The target is an orphan protein from Vibrionales.

Target sequence: MKRRKDIFNAFFKAQDRFQLAAPSGFEPDVIHDYIHWGMVLSSSYEHEAEDENLLLCELFLRQVYFHLLEAIQDPTRTRTFRRVCLDSVHTPLFCLKRYYYQFEHGDVKFLQLQQQLRLIQTFLD

Starting antibody Fv, numbered sequentially along each chain: VH: QVQLKQSGPGLVQPSQSLSITCTVSGFSIINSIFHWVRQSPGKGLEWLGVILYFDRKLYNTPFTSRLSINKDNSKSQVFFKMNSLQSNDTAIYYCARSTEKDPLVMKYWGQGTLVTVSA VL: DILLTQSPVILSVSPGERVSFSCRASQSVDFMLHWYQQRTNGSPRLLIKYASQSMSGIPSRFSGSGSGTDFTLSINSVESEDIADYYCQQTFQFPMTFGAGTKLELK

Folding the sequences together gives this model.
């Protein structure tokens, strides 16, 4: 589908920019754009979508989440970049909550992901 | 640098079980995805199965009755077991890892374990 | 299962020539098509992910293109170290599948 090709291109462009040094003052733009396109890409595979593929939906959501977790902990990133990642990580985490809660034992699976963020926050304090 | 180190026997009698351990050094595997792939002259590269996070397992259909993949996060080890080997199971067996940040690709590969099933 | 058909089976070229490897999927795999290099006695090495994205440390002479069902790996100036087998792989759906490979050799 042409629309999916455009979504793929936007997502990977945003991921590449996220992985590079963001221009000063543009950290929120880079981070929110990455999260936005990650959520758009994952939702194109969600339950009841035309091209439903729940594994791809899950894996792209997790990919965005863990990229944010890595950036929060990365000492080569600016303090501003890491802070905006920390402030923004709840968006993909909420999408992961909604994804897992539709399945048996989904609350336990989600808690494991949430716990990984909590451990990082504790280390930062 | 990530190292996947494989162990296990190379020569197996027909109808016996094959066990291979893939040991990961340097980090936690709780969020990692581990695949098993074999390579034979007749069938090339063949995906056998995967163990995902949350202990989820998916096996290629021909192997569902005789393949078992498990992992031990505390030991950073992944275990491959296949029962009832036949001569056409002779192949090089690989473990391969996908990271949580790039889960759809097999970035890291073990050195391979040559398994020969005697006729 | 999604069948990946690689062509040709063998590529014989001189150093410095441009080569292309073809991979055709039996149905759309979107961009979930990846390319591996395997040298003699080595494990597969991921070169290109998602059809066109080079892995870190891969020489710039390697490039990938395509989407859906038709994919191409290219080397714009072959070097002797590129002698290997090359495989495509799809990860769009389980079971994940590989092509049969294309052998690159120098003449």

All structures and binding effects described here are computed, not measured.

## Variant 1

The replacements are heavy-chain Arg56→Lys and light-chain Phe92→Pro. In the starting design, our baseline, Arg56 forms a salt bridge with target Glu58, while Phe92 packs against target Leu56 and hydrogen-bonds through its backbone to target Asn53.

The variant is predicted to bind more weakly. Pro92 keeps the packing but loses the hydrogen bond, and Lys56 finds no steady partner. Lysine preserves the charge but may lack the reach of arginine.

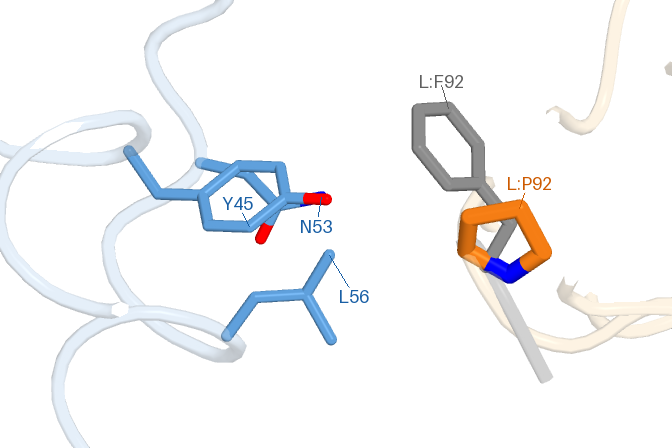
Light-chain Phe92→Pro, with the old side chain gray, the new one orange, and target Tyr45, Asn53 and Leu56 blue. Here and below, any dashes link polar atoms that lie close in one sampled model; the text goes by what most predictions agree on, which may be fewer bonds.

## Variant 2

Heavy-chain Asn31→His is paired with light-chain Phe31→Leu. Asn31 rests on target Phe66 and hydrogen-bonds to target Gln116; Phe31 lies against target Lys5 and Phe8.

Predicted affinity is much lower. Leu31 keeps the same partners, and His31 still bonds to Gln116 but leaves Phe66. Heavy-chain Leu104 also loses target Phe60, so poorer aromatic packing may contribute.

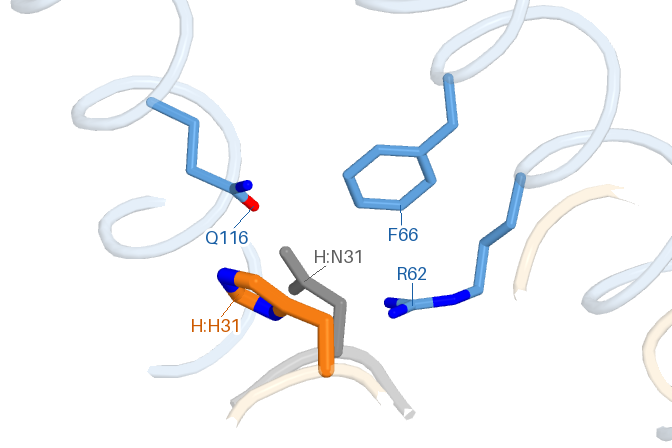
Heavy-chain Asn31→His with target Arg62, Phe66 and Gln116.

## Variant 3

Heavy-chain Ile30→Val shortens a residue that grazes target Gln112, and heavy-chain Arg56→Gly removes the side chain paired with target Glu58.

The variant is far less likely to bind, by the model, which finds no reliable pose. Loss of the salt bridge is a plausible cause, though glycine may also loosen the loop.

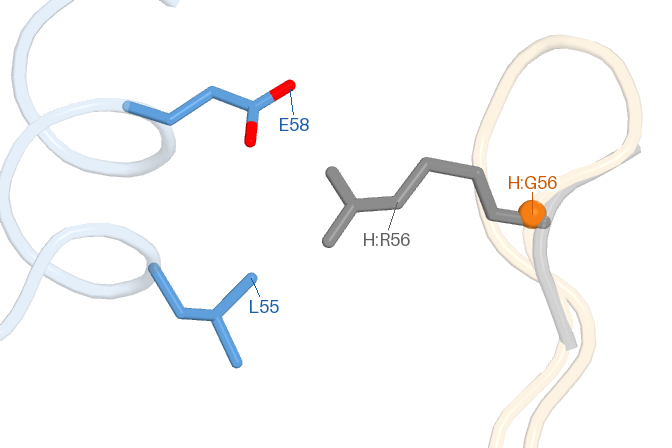
Heavy-chain Arg56→Gly, overlaid on the baseline pose, with target Leu55 and Glu58.

## Variant 4

Here heavy-chain Phe54→Asp accompanies light-chain Phe31→Met. Phe54 packs against target Tyr100, Lys109 and Gln112, and Phe31 against target Lys5 and Phe8.

The variant is predicted to bind more tightly and becomes the baseline. Asp54 forms a salt bridge with Lys109, despite lying near negatively charged target Glu58, and Met31 keeps Phe8. On the heavy chain, Tyr53 gains a hydrogen bond to Tyr100, and Ile33 takes over its packing on target Leu59. The new polar contacts may repay the lost rings, but neither replacement can be credited alone.

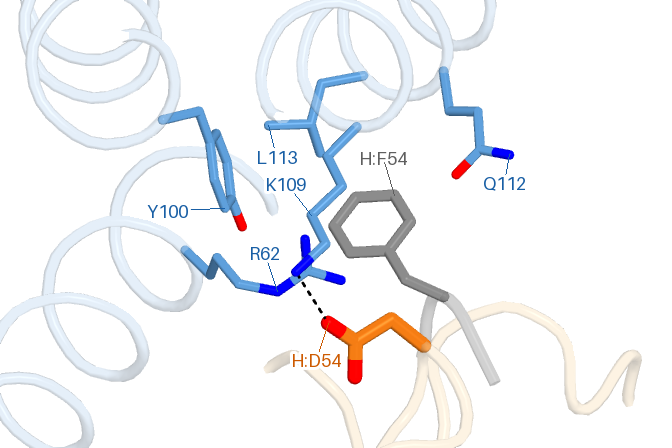
Heavy-chain Phe54→Asp with target Arg62, Tyr100, Lys109, Gln112 and Leu113.

## Variant 5

Heavy-chain Asp54→Gly and Pro103→Asp alter the partner of target Lys109 and a proline that sits against target Leu59 and Gln63.

The modelled interface deteriorates. Gly54 makes no lasting contact, and Asp103 only brushes Gln63. New contacts from heavy-chain Glu100 to target Gln63 and His67 apparently cannot offset the missing salt bridge and nonpolar packing.

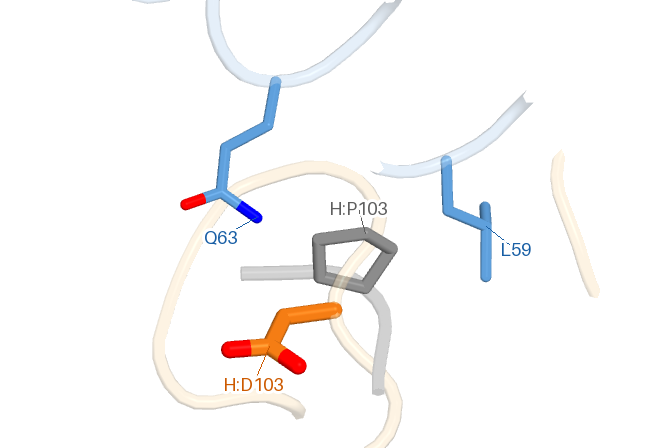
Heavy-chain Pro103→Asp with target Leu59 and Gln63.

## Variant 6

The heavy chain receives Asn31→Ser and Pro103→Met. Asn31 contacts target Phe66 and Gln116; Pro103 contacts target Leu59 and Gln63.

This pair comes out far behind in the prediction. Ser31 loses the hydrogen bond and scarcely reaches Phe66. Met103 keeps Leu59 but trades Gln63 for target Arg62, while heavy-chain Leu104 loses target Phe60. Serine may be too short, and methionine may not hold the loop as proline does.

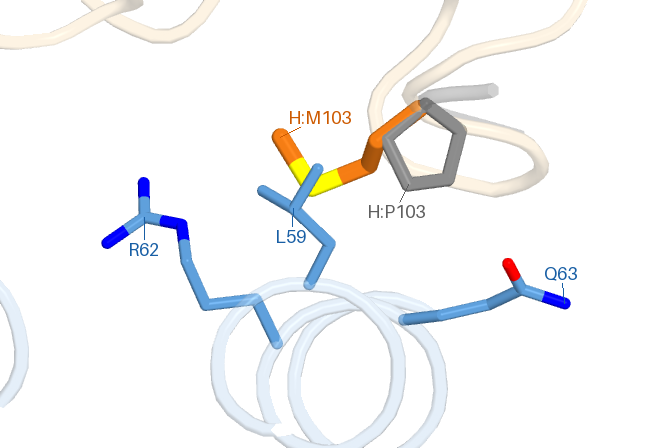
Heavy-chain Pro103→Met with target Leu59, Arg62 and Gln63.

## Variant 7

Heavy-chain Asp54→Phe restores the original ring in place of the partner of target Lys109. Light-chain Phe92→Asn changes a residue whose backbone bonds to target Asn53.

Predicted affinity is about the same, and the baseline stays. Phe54 again packs against target Tyr100, Lys109 and Gln112, while Asn92 touches the target only lightly. Position 54 seems to accept either aromatic packing or a salt bridge, although the two replacements could be offsetting each other.

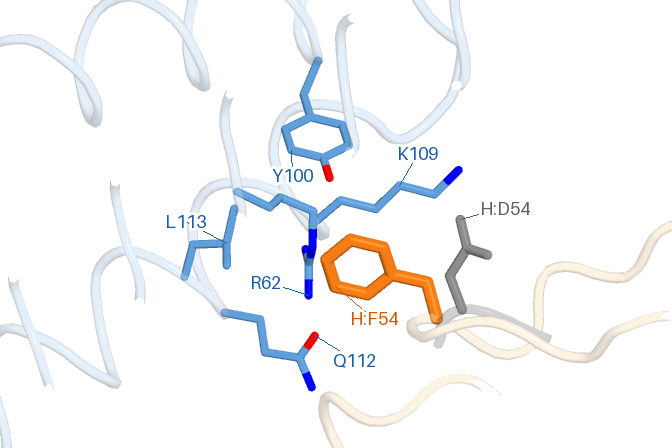
Heavy-chain Asp54→Phe with target Arg62, Tyr100, Lys109, Gln112 and Leu113.

## Variant 8

Heavy-chain Asp54→Asn neutralizes the partner of target Lys109, and heavy-chain Glu100→Gly removes a side chain lying on target Phe66.

By the model, binding is much less likely, and no dependable pose emerges. Asparagine offers neither a charge nor a ring, and glycine may leave CDR-H3 too flexible; either could matter.

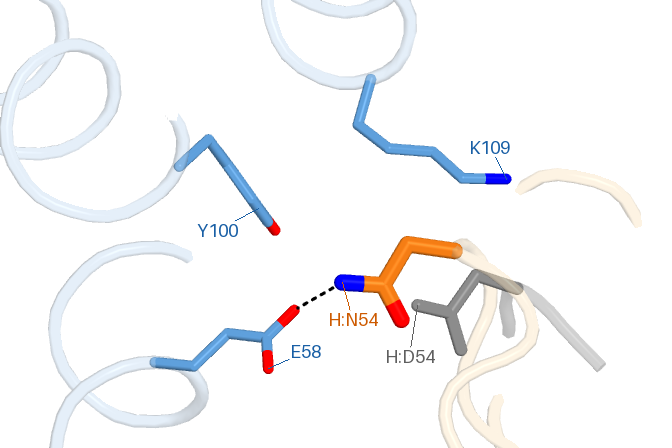
Heavy-chain Asp54→Asn with target Glu58, Tyr100 and Lys109.

## Variant 9

Heavy-chain Asn31→Trp joins light-chain Phe94→Ile. Asn31 contacts target Phe66 and Gln116, and Phe94 covers target Leu55.

Predicted affinity is lower. Trp31 packs against target Phe66, Gln112 and Gln116 but makes no hydrogen bond, and Ile94 hardly reaches Leu55. The added bulk probably does not repay these losses.

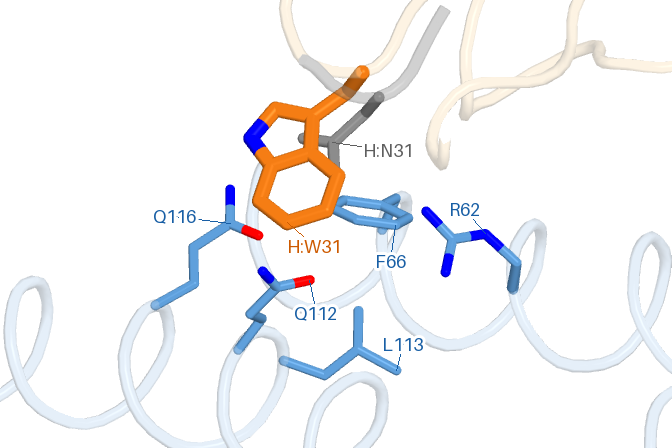
Heavy-chain Asn31→Trp with target Arg62, Phe66, Gln112, Leu113 and Gln116.

## Variant 10

The replacements are heavy-chain Arg56→Tyr and Lys101→Val. Arg56 pairs with target Glu58, while Lys101 lies along target Phe66, His67 and Glu70, forming a salt bridge with the last.

The variant falls far behind in the prediction, without a trustworthy pose. Giving up both salt bridges may be costly, and short, branched valine may cover little of the target helix.

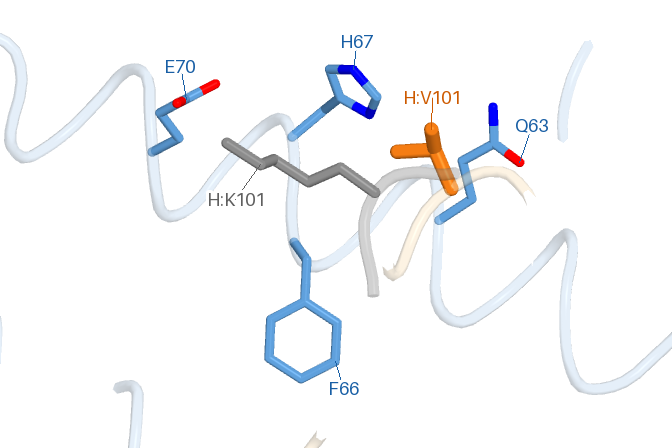
Heavy-chain Lys101→Val, overlaid on the baseline pose, with target Gln63, Phe66, His67 and Glu70.

## Variant 11

Heavy-chain Asn31→Thr and Ile33→Val both lie in CDR-H1. Asn31 contacts target Phe66 and Gln116, and Ile33 leans on target Leu59.

The variant is predicted to bind much more weakly. Thr31 only grazes Gln116, and Val33 has no stable contact. Both side chains appear too short to reach their former partners properly.

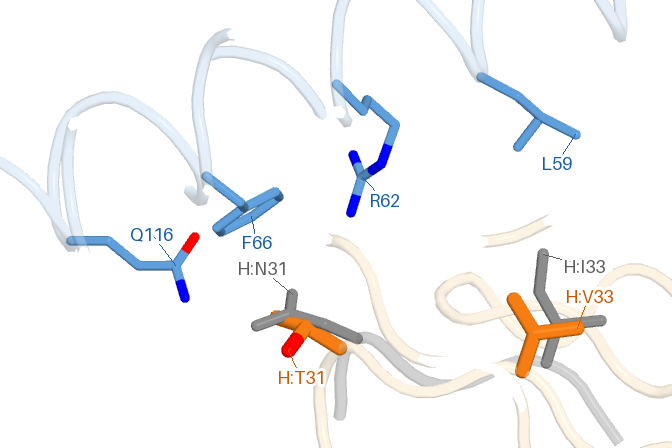
Heavy-chain Asn31→Thr and Ile33→Val with target Leu59, Arg62, Phe66 and Gln116.

## Variant 12

In CDR-H3, heavy-chain Glu100→Gln changes a residue resting on target Phe66, and Pro103→Ile one resting on target Leu59 and Gln63.

The modelled interface deteriorates sharply. Gln100 keeps Phe66, and Ile103 keeps Leu59 but not Gln63. So small a change in contacts hardly explains the result; loop shape or charge may be involved.

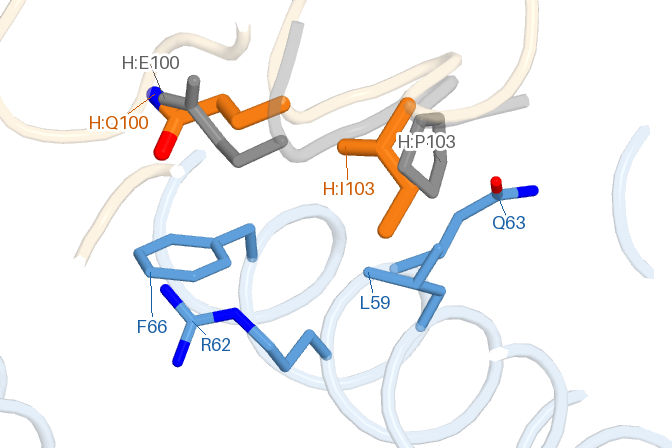
Heavy-chain Pro103→Ile and Glu100→Gln with target Leu59, Arg62, Gln63 and Phe66.

## Variant 13

Heavy-chain Leu104→Lys is combined with light-chain Asp30→Ser. Leu104 nestles among target Leu56, Leu59 and Phe60. Asp30 forms a salt bridge with target Arg4 and a hydrogen bond with target Tyr45.

Predicted affinity is far lower, and the pose is uncertain. Burying a charge in a hydrophobic patch is probably costly, and serine cannot supply the salt bridge.

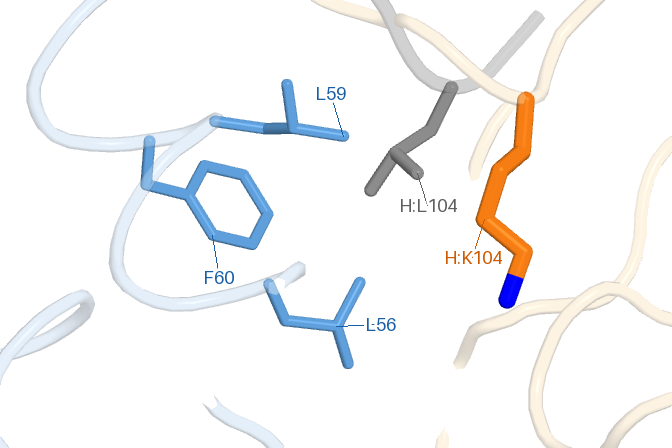
Heavy-chain Leu104→Lys, overlaid on the baseline pose, with target Leu56, Leu59 and Phe60.

## Variant 14

Heavy-chain Lys101→Leu accompanies light-chain Phe92→Asn. Lys101 packs along target Phe66 and His67 and pairs with target Glu70; the Phe92 backbone bonds to target Asn53.

The variant comes out ahead in the prediction and becomes the baseline. Leu101 gives up the salt bridge but keeps the packing and adds backbone hydrogen bonds to target Gln63 and His67. Asn92 just brushes target Leu56. Closer seating of CDR-H3 is a plausible explanation, although Leu101 is never tested alone.

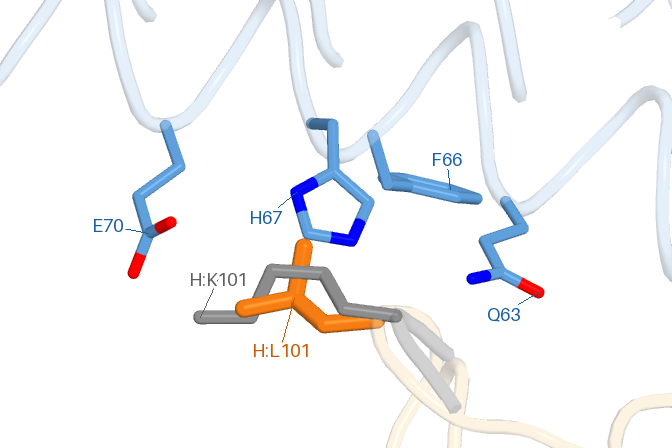
Heavy-chain Lys101→Leu with target Gln63, Phe66, His67 and Glu70.

## Variant 15

Heavy-chain Leu58→Tyr changes a residue with no steady target contact, and heavy-chain Glu100→Val one that lies on target Phe66.

The model makes this variant less likely to bind. Tyr58 finds no partner, and Val100 keeps Phe66. However, heavy-chain Leu101 loses its bond to target Gln63 and its packing on target Glu70, suggesting a shifted loop.

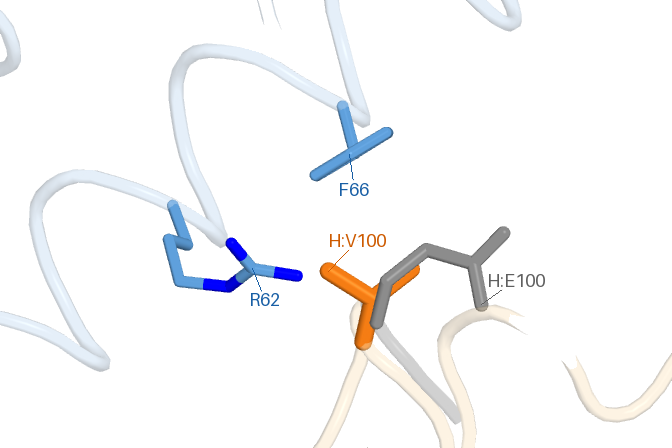
Heavy-chain Glu100→Val with target Arg62 and Phe66.

## Variant 16

Heavy-chain Glu100→Val, beside target Phe66, now accompanies light-chain Gln93→Asn, at a position with no steady target contact.

Predicted affinity is lower. Val100 retains Phe66 and Asn93 gains nothing, while heavy-chain Ile33, Leu52 and Tyr53 lose packing on target Leu59, Leu55 and Glu58, respectively. Valine is the likelier cause, since it is shared with variant 15 and both accompanying replacements make no steady target contact.

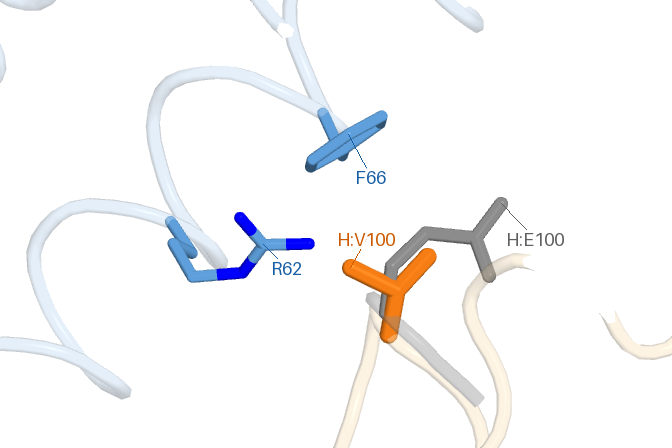
Heavy-chain Glu100→Val with target Arg62 and Phe66.

## What the predictions favor

The best design is variant 14, which carries heavy-chain Phe54→Asp and Lys101→Leu with light-chain Phe31→Met and Phe92→Asn. It is predicted to bind more tightly than the starting design, with a confidently modelled interface.

Final sequence: VH: QVQLKQSGPGLVQPSQSLSITCTVSGFSIINSIFHWVRQSPGKGLEWLGVILYDDRKLYNTPFTSRLSINKDNSKSQVFFKMNSLQSNDTAIYYCARSTELDPLVMKYWGQGTLVTVSA VL: DILLTQSPVILSVSPGERVSFSCRASQSVDMMLHWYQQRTNGSPRLLIKYASQSMSGIPSRFSGSGSGTDFTLSINSVESEDIADYYCQQTNQFPMTFGAGTKLELK

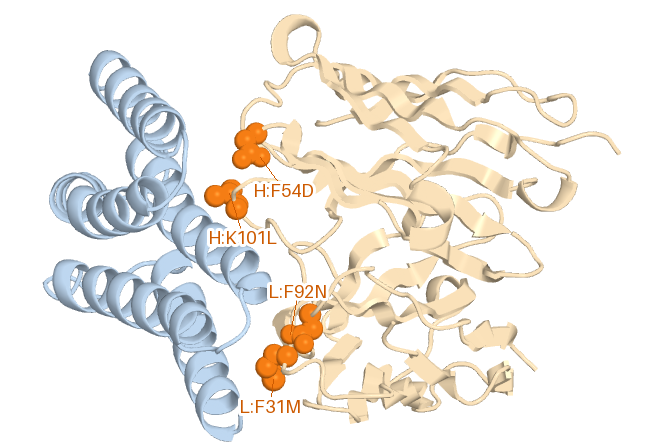
The final complex, with the target pale blue, the binder pale orange, and side chains that differ from the start as orange spheres.

Because replacements come in pairs, preferences at single positions are inferences. The predictions favor nonpolar cover for target Leu55, Leu56, Leu59 and Phe60, supplied by heavy-chain Ile33, Leu52, Pro103 and Leu104 and light-chain Met32 and Phe94. Light-chain Met31 and Tyr50 extend that cover to target Phe8 and Phe12.

Around this core, they favor complementary charges: heavy-chain Arg56 for target Glu58, light-chain Asp30 for target Arg4, and heavy-chain Asp54 for target Lys109, where phenylalanine also appears workable. Heavy-chain Asn31 suits target Phe66 and Gln116, and heavy-chain Tyr53 hydrogen-bonds to target Glu58 and Tyr100. Along target Phe66, His67 and Glu70, leucine serves at heavy-chain 101 without a salt bridge.

The predictions argue against putting charge into the hydrophobic core, shortening side chains that reach the target, or introducing glycine into the contact loops. Every variant that replaces heavy-chain Asn31, Arg56, Glu100 or Pro103 comes out behind in the prediction, even when the replacement is chemically similar.